Minibinder variants against a DinB family protein

The surface this binder covers, on a DinB family protein from a Dehalococcoidia bacterium, is made of several helices and a long C-terminal loop. It mixes aliphatic and aromatic side chains with aspartates, arginines and prolines. The binder is a 71-residue minibinder that meets it mainly through its second and third helices.

Target sequence: MAGEQTLVPLLFDAWDDLDRAYAGMTAEEATARPDGASAFGWTLRHLIGGADFFVNELLRGGAMHPTFAREHAEYEFSGSCGDWDAIEAAAREVRAELEGFFGEMSDADLAATVVPAWGPFAPTTLRYFVLRQVAHSYYHTGEVATRRGTEADFPGPLPRVPDSWPES

Starting binder: MKTLEEALSEFQNAIDAKDEKKAEEKLLETVAAGKNKLINNKIKSGKEIGEIYGLPHNVVESFLELIIENQ

Backbone model:
Amino acid sequence: MAGEQTLVPLLFDAWDDLDRAYAGMTAEEATARPDGASAFGWTLRHLIGGADFFVNELLRGGAMHPTFAREHAEYEFSGSCGDWDAIEAAAREVRAELEGFFGEMSDADLAATVVPAWGPFAPTTLRYFVLRQVAHSYYHTGEVATRRGTEADFPGPLPRVPDSWPES
Amino acid sequence: MKTLEEALSEFQNAIDAKDEKKAEEKLLETVAAGKNKLINNKIKSGKEIGEIYGLPHNVVESFLELIIENQ
Repeated sequence: MAGEQTLVPLLFDAWDDLDRAYAGMTAEEATARPDGASAFGWTLRHLIGGADFFVNELLRGGAMHPTFAREHAEYEFSGSCGDWDAIEAAAREVRAELEGFFGEMSDADLAATVVPAWGPFAPTTLRYFVLRQVAHSYYHTGEVATRRGTEADFPGPLPRVPDSWPES
Repeated sequence: MKTLEEALSEFQNAIDAKDEKKAEEKLLETVAAGKNKLINNKIKSGKEIGEIYGLPHNVVESFLELIIENQ
């Protein structure tokens, strides 16, 4: 029987809200750097590309998505990005793979799984990594919505509610 | 239905008690209460949305701090 799942539904909720913050974004908007702030496209690659590298490549033995690898090689930590349409598509593809991976994991599975050390990053549990992803996704949702002045249908429904999730 | 204030109080009590398991159990309720506030108030500006999302971010960060403190 599947174990308790609390953190994975929270992660998917945070990522769905992030999608709402990015809804309708054009390449011009995504690559702009008003007042030198990081471009929205860079922020998305940094956030989802980090999960791609640490989970899909480092933990699971796959390869980082080639668009994210290419954008990182070009822009590193500059705050700029190049190809928004490619970044958006890569983020969707990476998210779909990660959602397939995480969707089968209980909270106990997350706590028992170790993301290996890499460079200056000490090893951490996947539970800790997921919680960091949740925090950063909510932060950037708020940042992007604020900077865009978003007034669309937001935050939207909670499509991945487990049985234990409070009913609205 | 819990209000956001009630949910935050219960979460903060678990944090203050260093009760990681209870804090984790209250985490979903607190995020849900914050989002219900957004839905019910029909938030109309990005600034208001940004302020509201600061709350779930801070709640998760408080939980992360507890995990680190507890090992």

All structures and binding effects here come from computed models of the complex, not from measurements. Mutations are always in the binder, and each design is compared with the parent, meaning the best design up to that point.

1. First up is Y53E, and predicted binding worsens sharply. In the parent, this helix 3 tyrosine hydrogen bonds to target D17 and rests against target Y138, T141 and F154. The mutant has no reliable pose, so the reason is an inference: glutamate gives up the ring's packing and would bring a negative charge next to an aspartate.

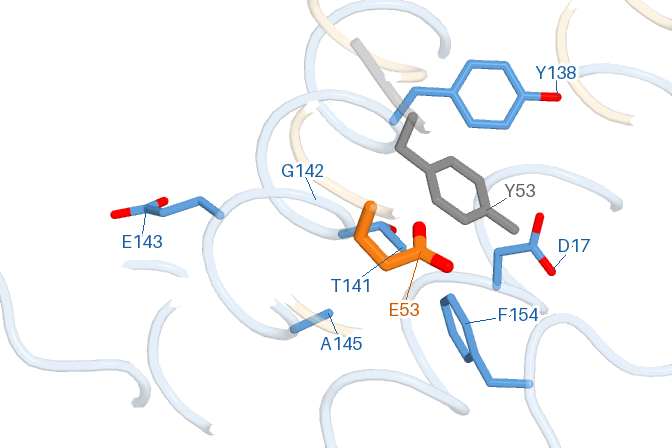
Y53E overlaid on the parent's pose, with the old side chain gray, the new one orange, and target residues including D17, Y138, T141 and F154 blue. These views use one predicted model apiece and draw its polar contacts as dashes; the text goes by what most predictions agree on, which may be fewer bonds.

2. L27W, and its predicted consequence for the complex: a large loss. The leucine, on helix 2, sits against target L10. Tryptophan is also hydrophobic but much bulkier, and probably does not fit the same space.

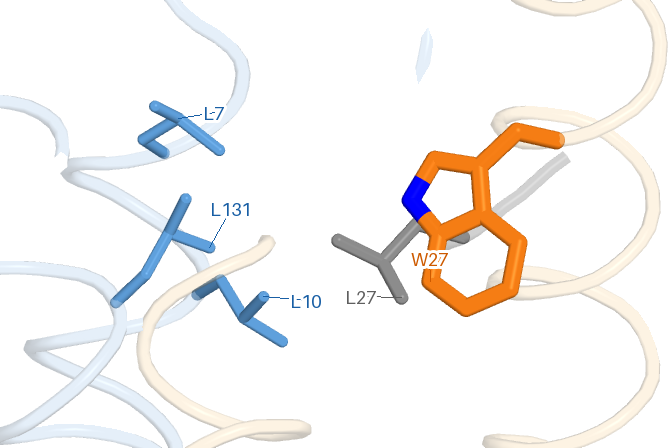
L27W on the parent's pose, with target L7, L10 and L131.

3. The model estimates that L28N greatly diminishes binding. This helix 2 leucine touches target T6, L10 and W165, spanning a helix and the C-terminal loop. Asparagine is close in size, but its polar amide is likely a poor partner for that largely nonpolar patch.

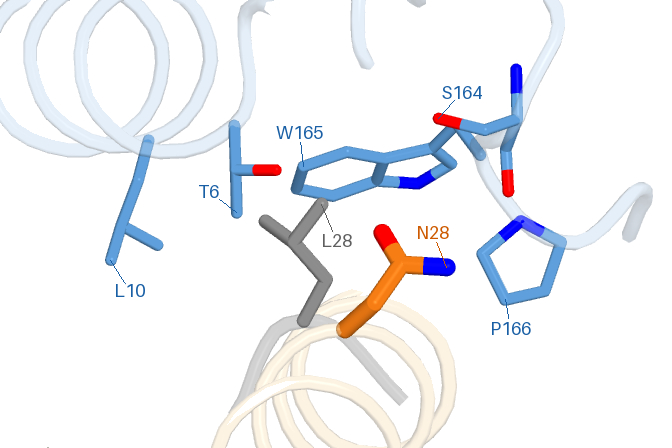
L28N on the parent's pose, near target T6, L10 and W165.

4. Let's talk about E20R, which is predicted to hurt binding badly. The parent's glutamate, on helix 2, forms a salt bridge with target R127. Reversing the charge presumably turns that attraction into repulsion.

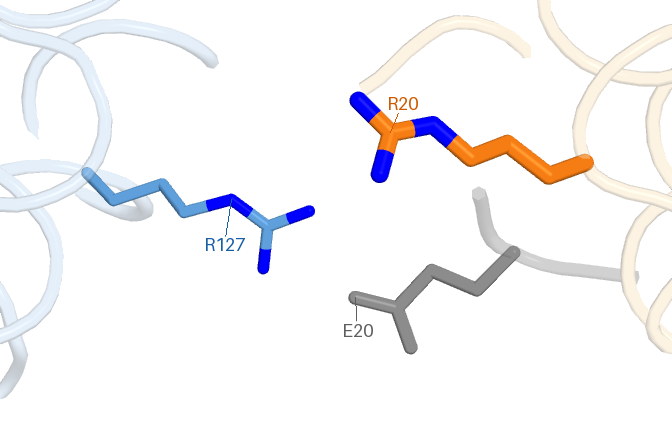
E20R on the parent's pose, beside target R127.

5. Next is M1R/V60A/E61I, and modelled binding worsens. In the parent, binder M1 touches target E167 and S168. On helix 3, V60 nestles among target L131, V134 and A135, and E61 pairs with target R132. Reduced packing and a lost salt bridge are both plausible costs, but the three mutations cannot be separated.

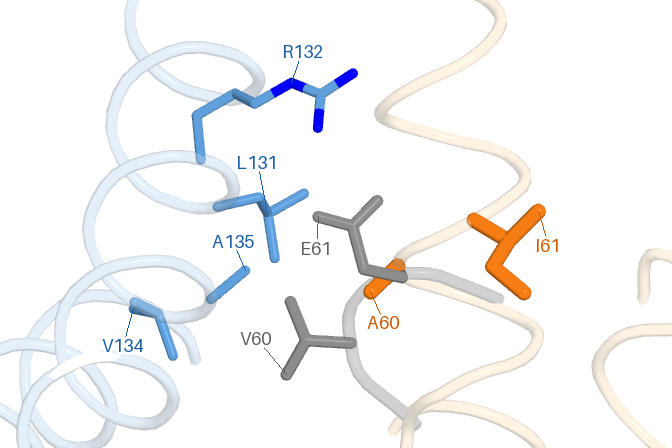
V60A and E61I on the parent's pose, with target L131, R132, V134 and A135.

6. For K35Y, the computed consequence is a large loss. This helix 2 lysine makes salt bridges to target D13 and D17, although it also lies near the positive target R20. Tyrosine would relieve that repulsion while giving up the bridges, which appear to matter more.

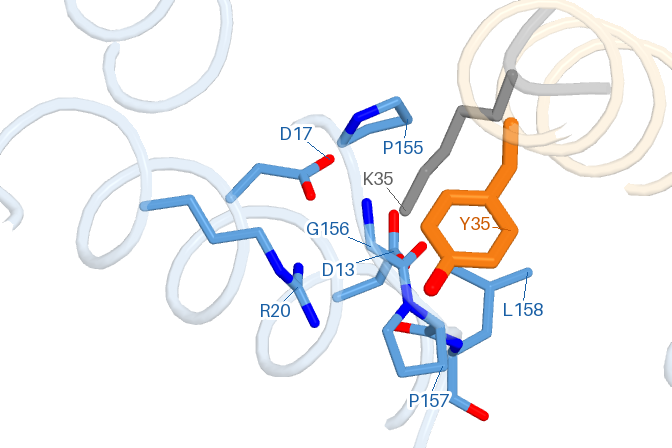
K35Y on the parent's pose, near target D13, D17 and R20.

7. The model estimates that G46S diminishes binding. The glycine, on helix 3, makes a backbone-to-backbone hydrogen bond with target T150. With the main chains this close, even a small side chain may crowd the contact or change the backbone's preferred shape.

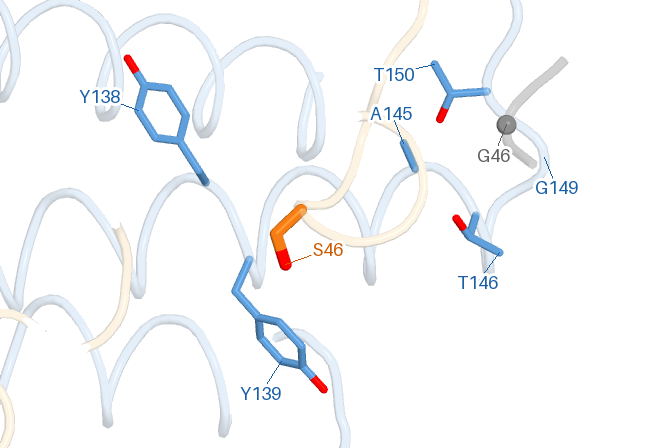
G46S on the parent's pose, near target A145, T146, G149 and T150.

8. Take K35Y/L38V/F63Q, which is predicted to hurt binding. It removes the lysine's salt bridges, shortens a helix 2 leucine that only grazes target P155, and makes a helix 3 contact with target L131 polar. The drop is smaller than for K35Y alone, which the parent's contacts do not explain.

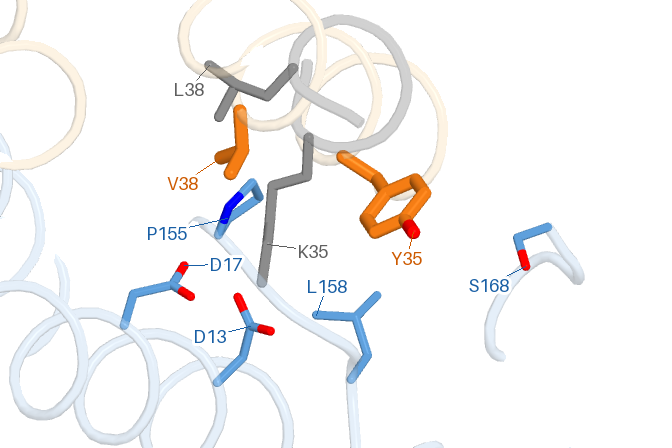
K35Y and L38V on the parent's pose, near target D13, D17, P155 and L158.

9. Now comes F63R, and predicted binding worsens. The phenylalanine lies against target L131. Arginine would offer that leucine a charged group in place of a nonpolar ring, probably a poorer match.

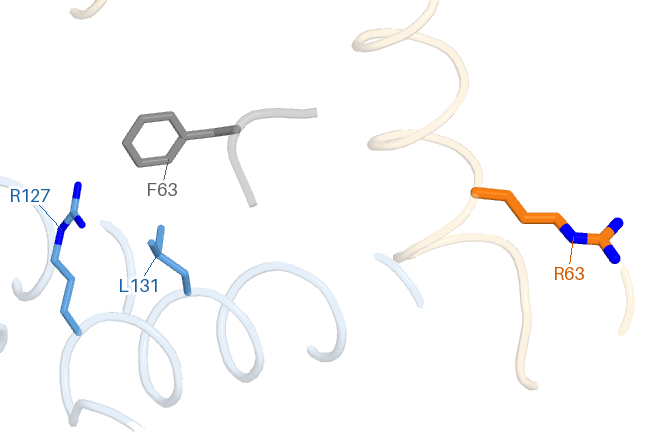
F63R on the parent's pose, with target R127 and L131.

10. N36L, and its modelled effect on the complex: a large loss. This helix 2 asparagine only brushes target S168, and the mutant cannot be placed with confidence. So light a contact does not account for the size of the effect.

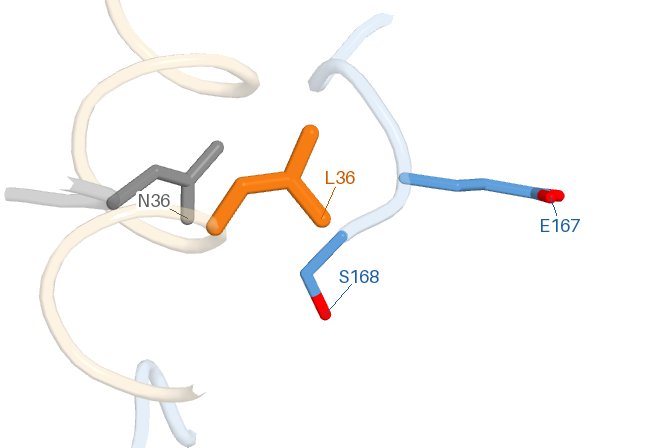
N36L on the parent's pose, with target E167 and S168.

11. By the model's estimate, L28A greatly diminishes binding. Alanine is nonpolar and suits a helix, but lacks the leucine's reach toward target T6, L10 and W165. Together with L28N, this suggests the position needs both bulk and hydrophobic character.

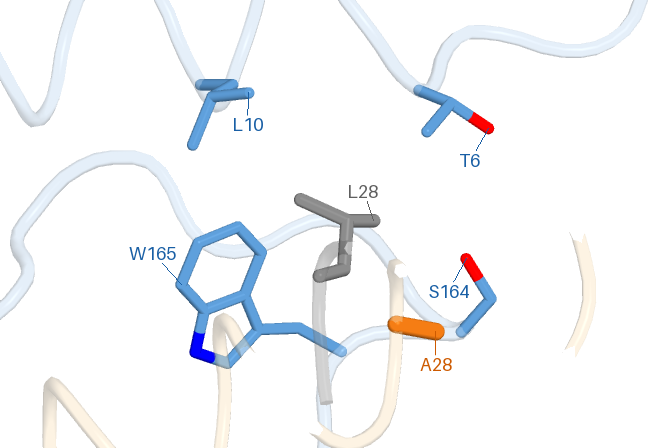
L28A on the parent's pose, near target T6, L10 and W165.

12. Let's look at E24Q/K42G/L64I, which is predicted to help binding. On helix 2, E24 forms a salt bridge with target R127 but sits close to the negative target D107. The neutral glutamine hydrogen bonds to both and also touches target T6 and L7. Binder position 42, in a loop, has no lasting target contact before or after, and I64 on helix 3 keeps the leucine's contacts with target Y128, L131 and R132. The pose shifts, and binder A32 loses contact with target W165. Relief of the charge repulsion is an appealing explanation, but no design isolates it. All three mutations carry forward in the new parent.

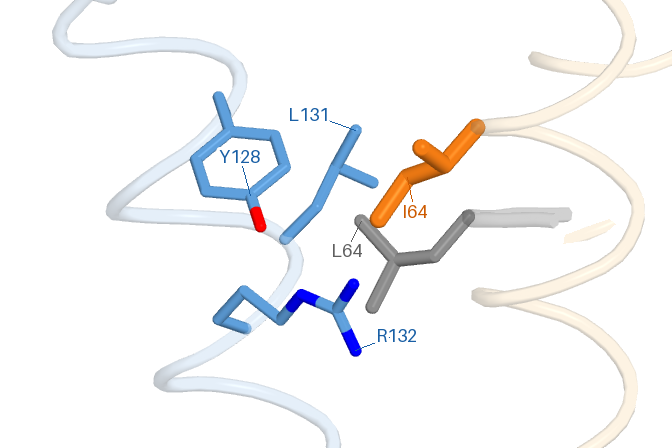
L64I with target Y128, L131 and R132.

13. Next is A32Q, and expected binding worsens sharply. In the new parent, this helix 2 alanine only skims target P159. A longer side chain might crowd the target's loop, but that faint contact offers no firm explanation.

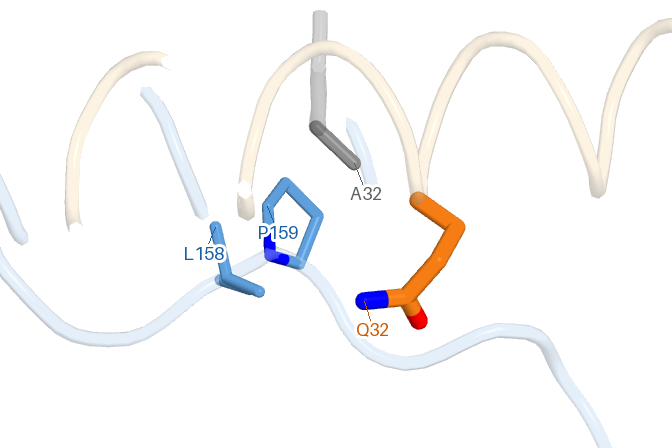
A32Q on the parent's pose, with target L158 and P159.

14. For L28N on this parent, the predicted consequence is again a large loss. The leucine still lies against target L10 and W165 after the pose shift, so the apparent need for a sizeable hydrophobic side chain persists.

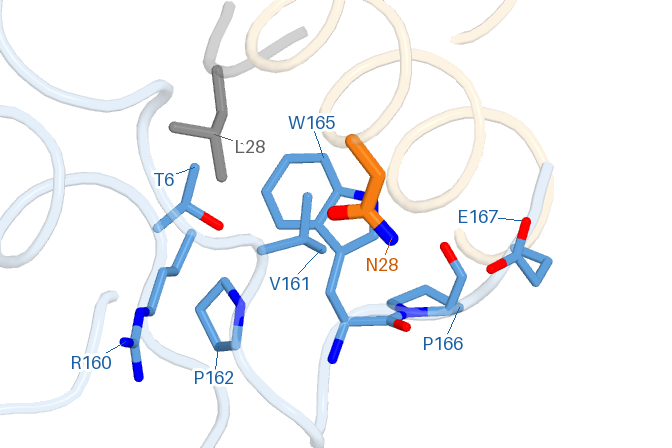
L28N on the parent's pose, near target T6, V161, W165 and P166.

15. The model estimates that L38I boosts binding. The parent's leucine contacts target P155, whereas isoleucine contacts P159, further along the same loop. The two side chains are isomers, so the benefit probably comes from shape, with branching nearer the backbone fitting this loop better. L38I joins the parent.

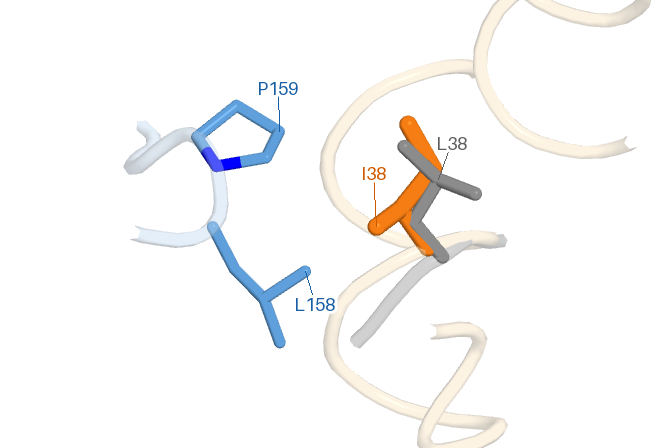
L38I with target L158 and P159, the old binder overlaid on the new pose.

16. Consider P56L, which is predicted to help binding a great deal. This helix 3 proline touches target Y138 in the starting design but has no consistent contact in the current parent. Leucine reaches that ring, binder H57 and V60 gain contacts with it too, and binder K35 adds packing against target D17. Leucine also supplies the backbone NH that proline lacks, so a more regular helix may contribute alongside the packing. P56L is carried forward.

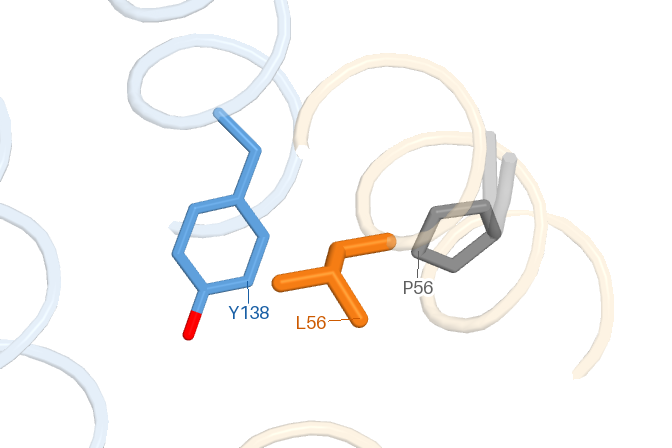
P56L with target Y138.

17. Here is A32K/I39K/G50A, and predicted binding holds about level. On helix 2, K32 turns the alanine's glancing contacts into packing with target V161 and W165 and a hydrogen bond to the backbone of target P166. K39 keeps the isoleucine's contact with target R160 but loses P159. On helix 3, A50 rests on target G142, which the glycine hardly reaches. Elsewhere, backbone hydrogen bonds to target T150 and A152 appear, as does added packing on R160, while some packing on target D17, P166 and S168 goes. The gains and losses may simply cancel, and the parent stays.

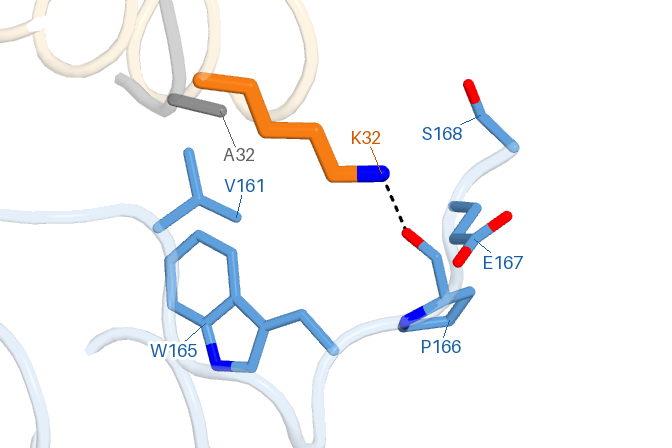
A32K with target V161, W165, P166, E167 and S168.

The best design overall is design 16, which carries E24Q/L38I/K42G/P56L/L64I. Its interface is modelled with confidence, and its predicted binding is far better than that of the start.

Final binder: MKTLEEALSEFQNAIDAKDEKKAQEKLLETVAAGKNKIINNGIKSGKEIGEIYGLLHNVVESFIELIIENQ

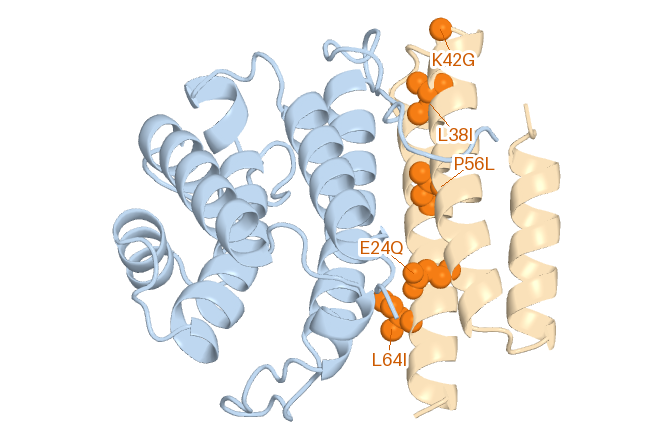
The whole final complex, with the target pale blue, the binder pale orange, and side chains that differ from the start as orange spheres.

So what does this target want? The predictions favor a hydrophobic core shared by two binder helices. On helix 2, L27, L28 and V31 supply medium-sized aliphatic side chains over target L10 and W165, and I38 and I39 meet the loop at target P159. On helix 3, Y53, L56, H57 and V60 surround target Y138, with the binder's tyrosine also hydrogen bonding to target D17. Binder F63 and I64 cover target L131.

Around that core, they favor matched charges: binder K35 against target D13 and D17, E20 against target R127 and, less certainly, E61 against target R132. A neutral hydrogen-bonding residue at binder position 24 looks well suited to target D107, though that evidence also comes from combined mutations.

In the binder, the predictions argue against proline at 56, glutamate at 53, arginine at 63, tryptophan at 27, a small or polar residue at 28, and reversing or removing the charges at 20 and 35. They also favor keeping G46 and N36 and avoiding glutamine at 32, so even positions with little side-chain contact deserve care.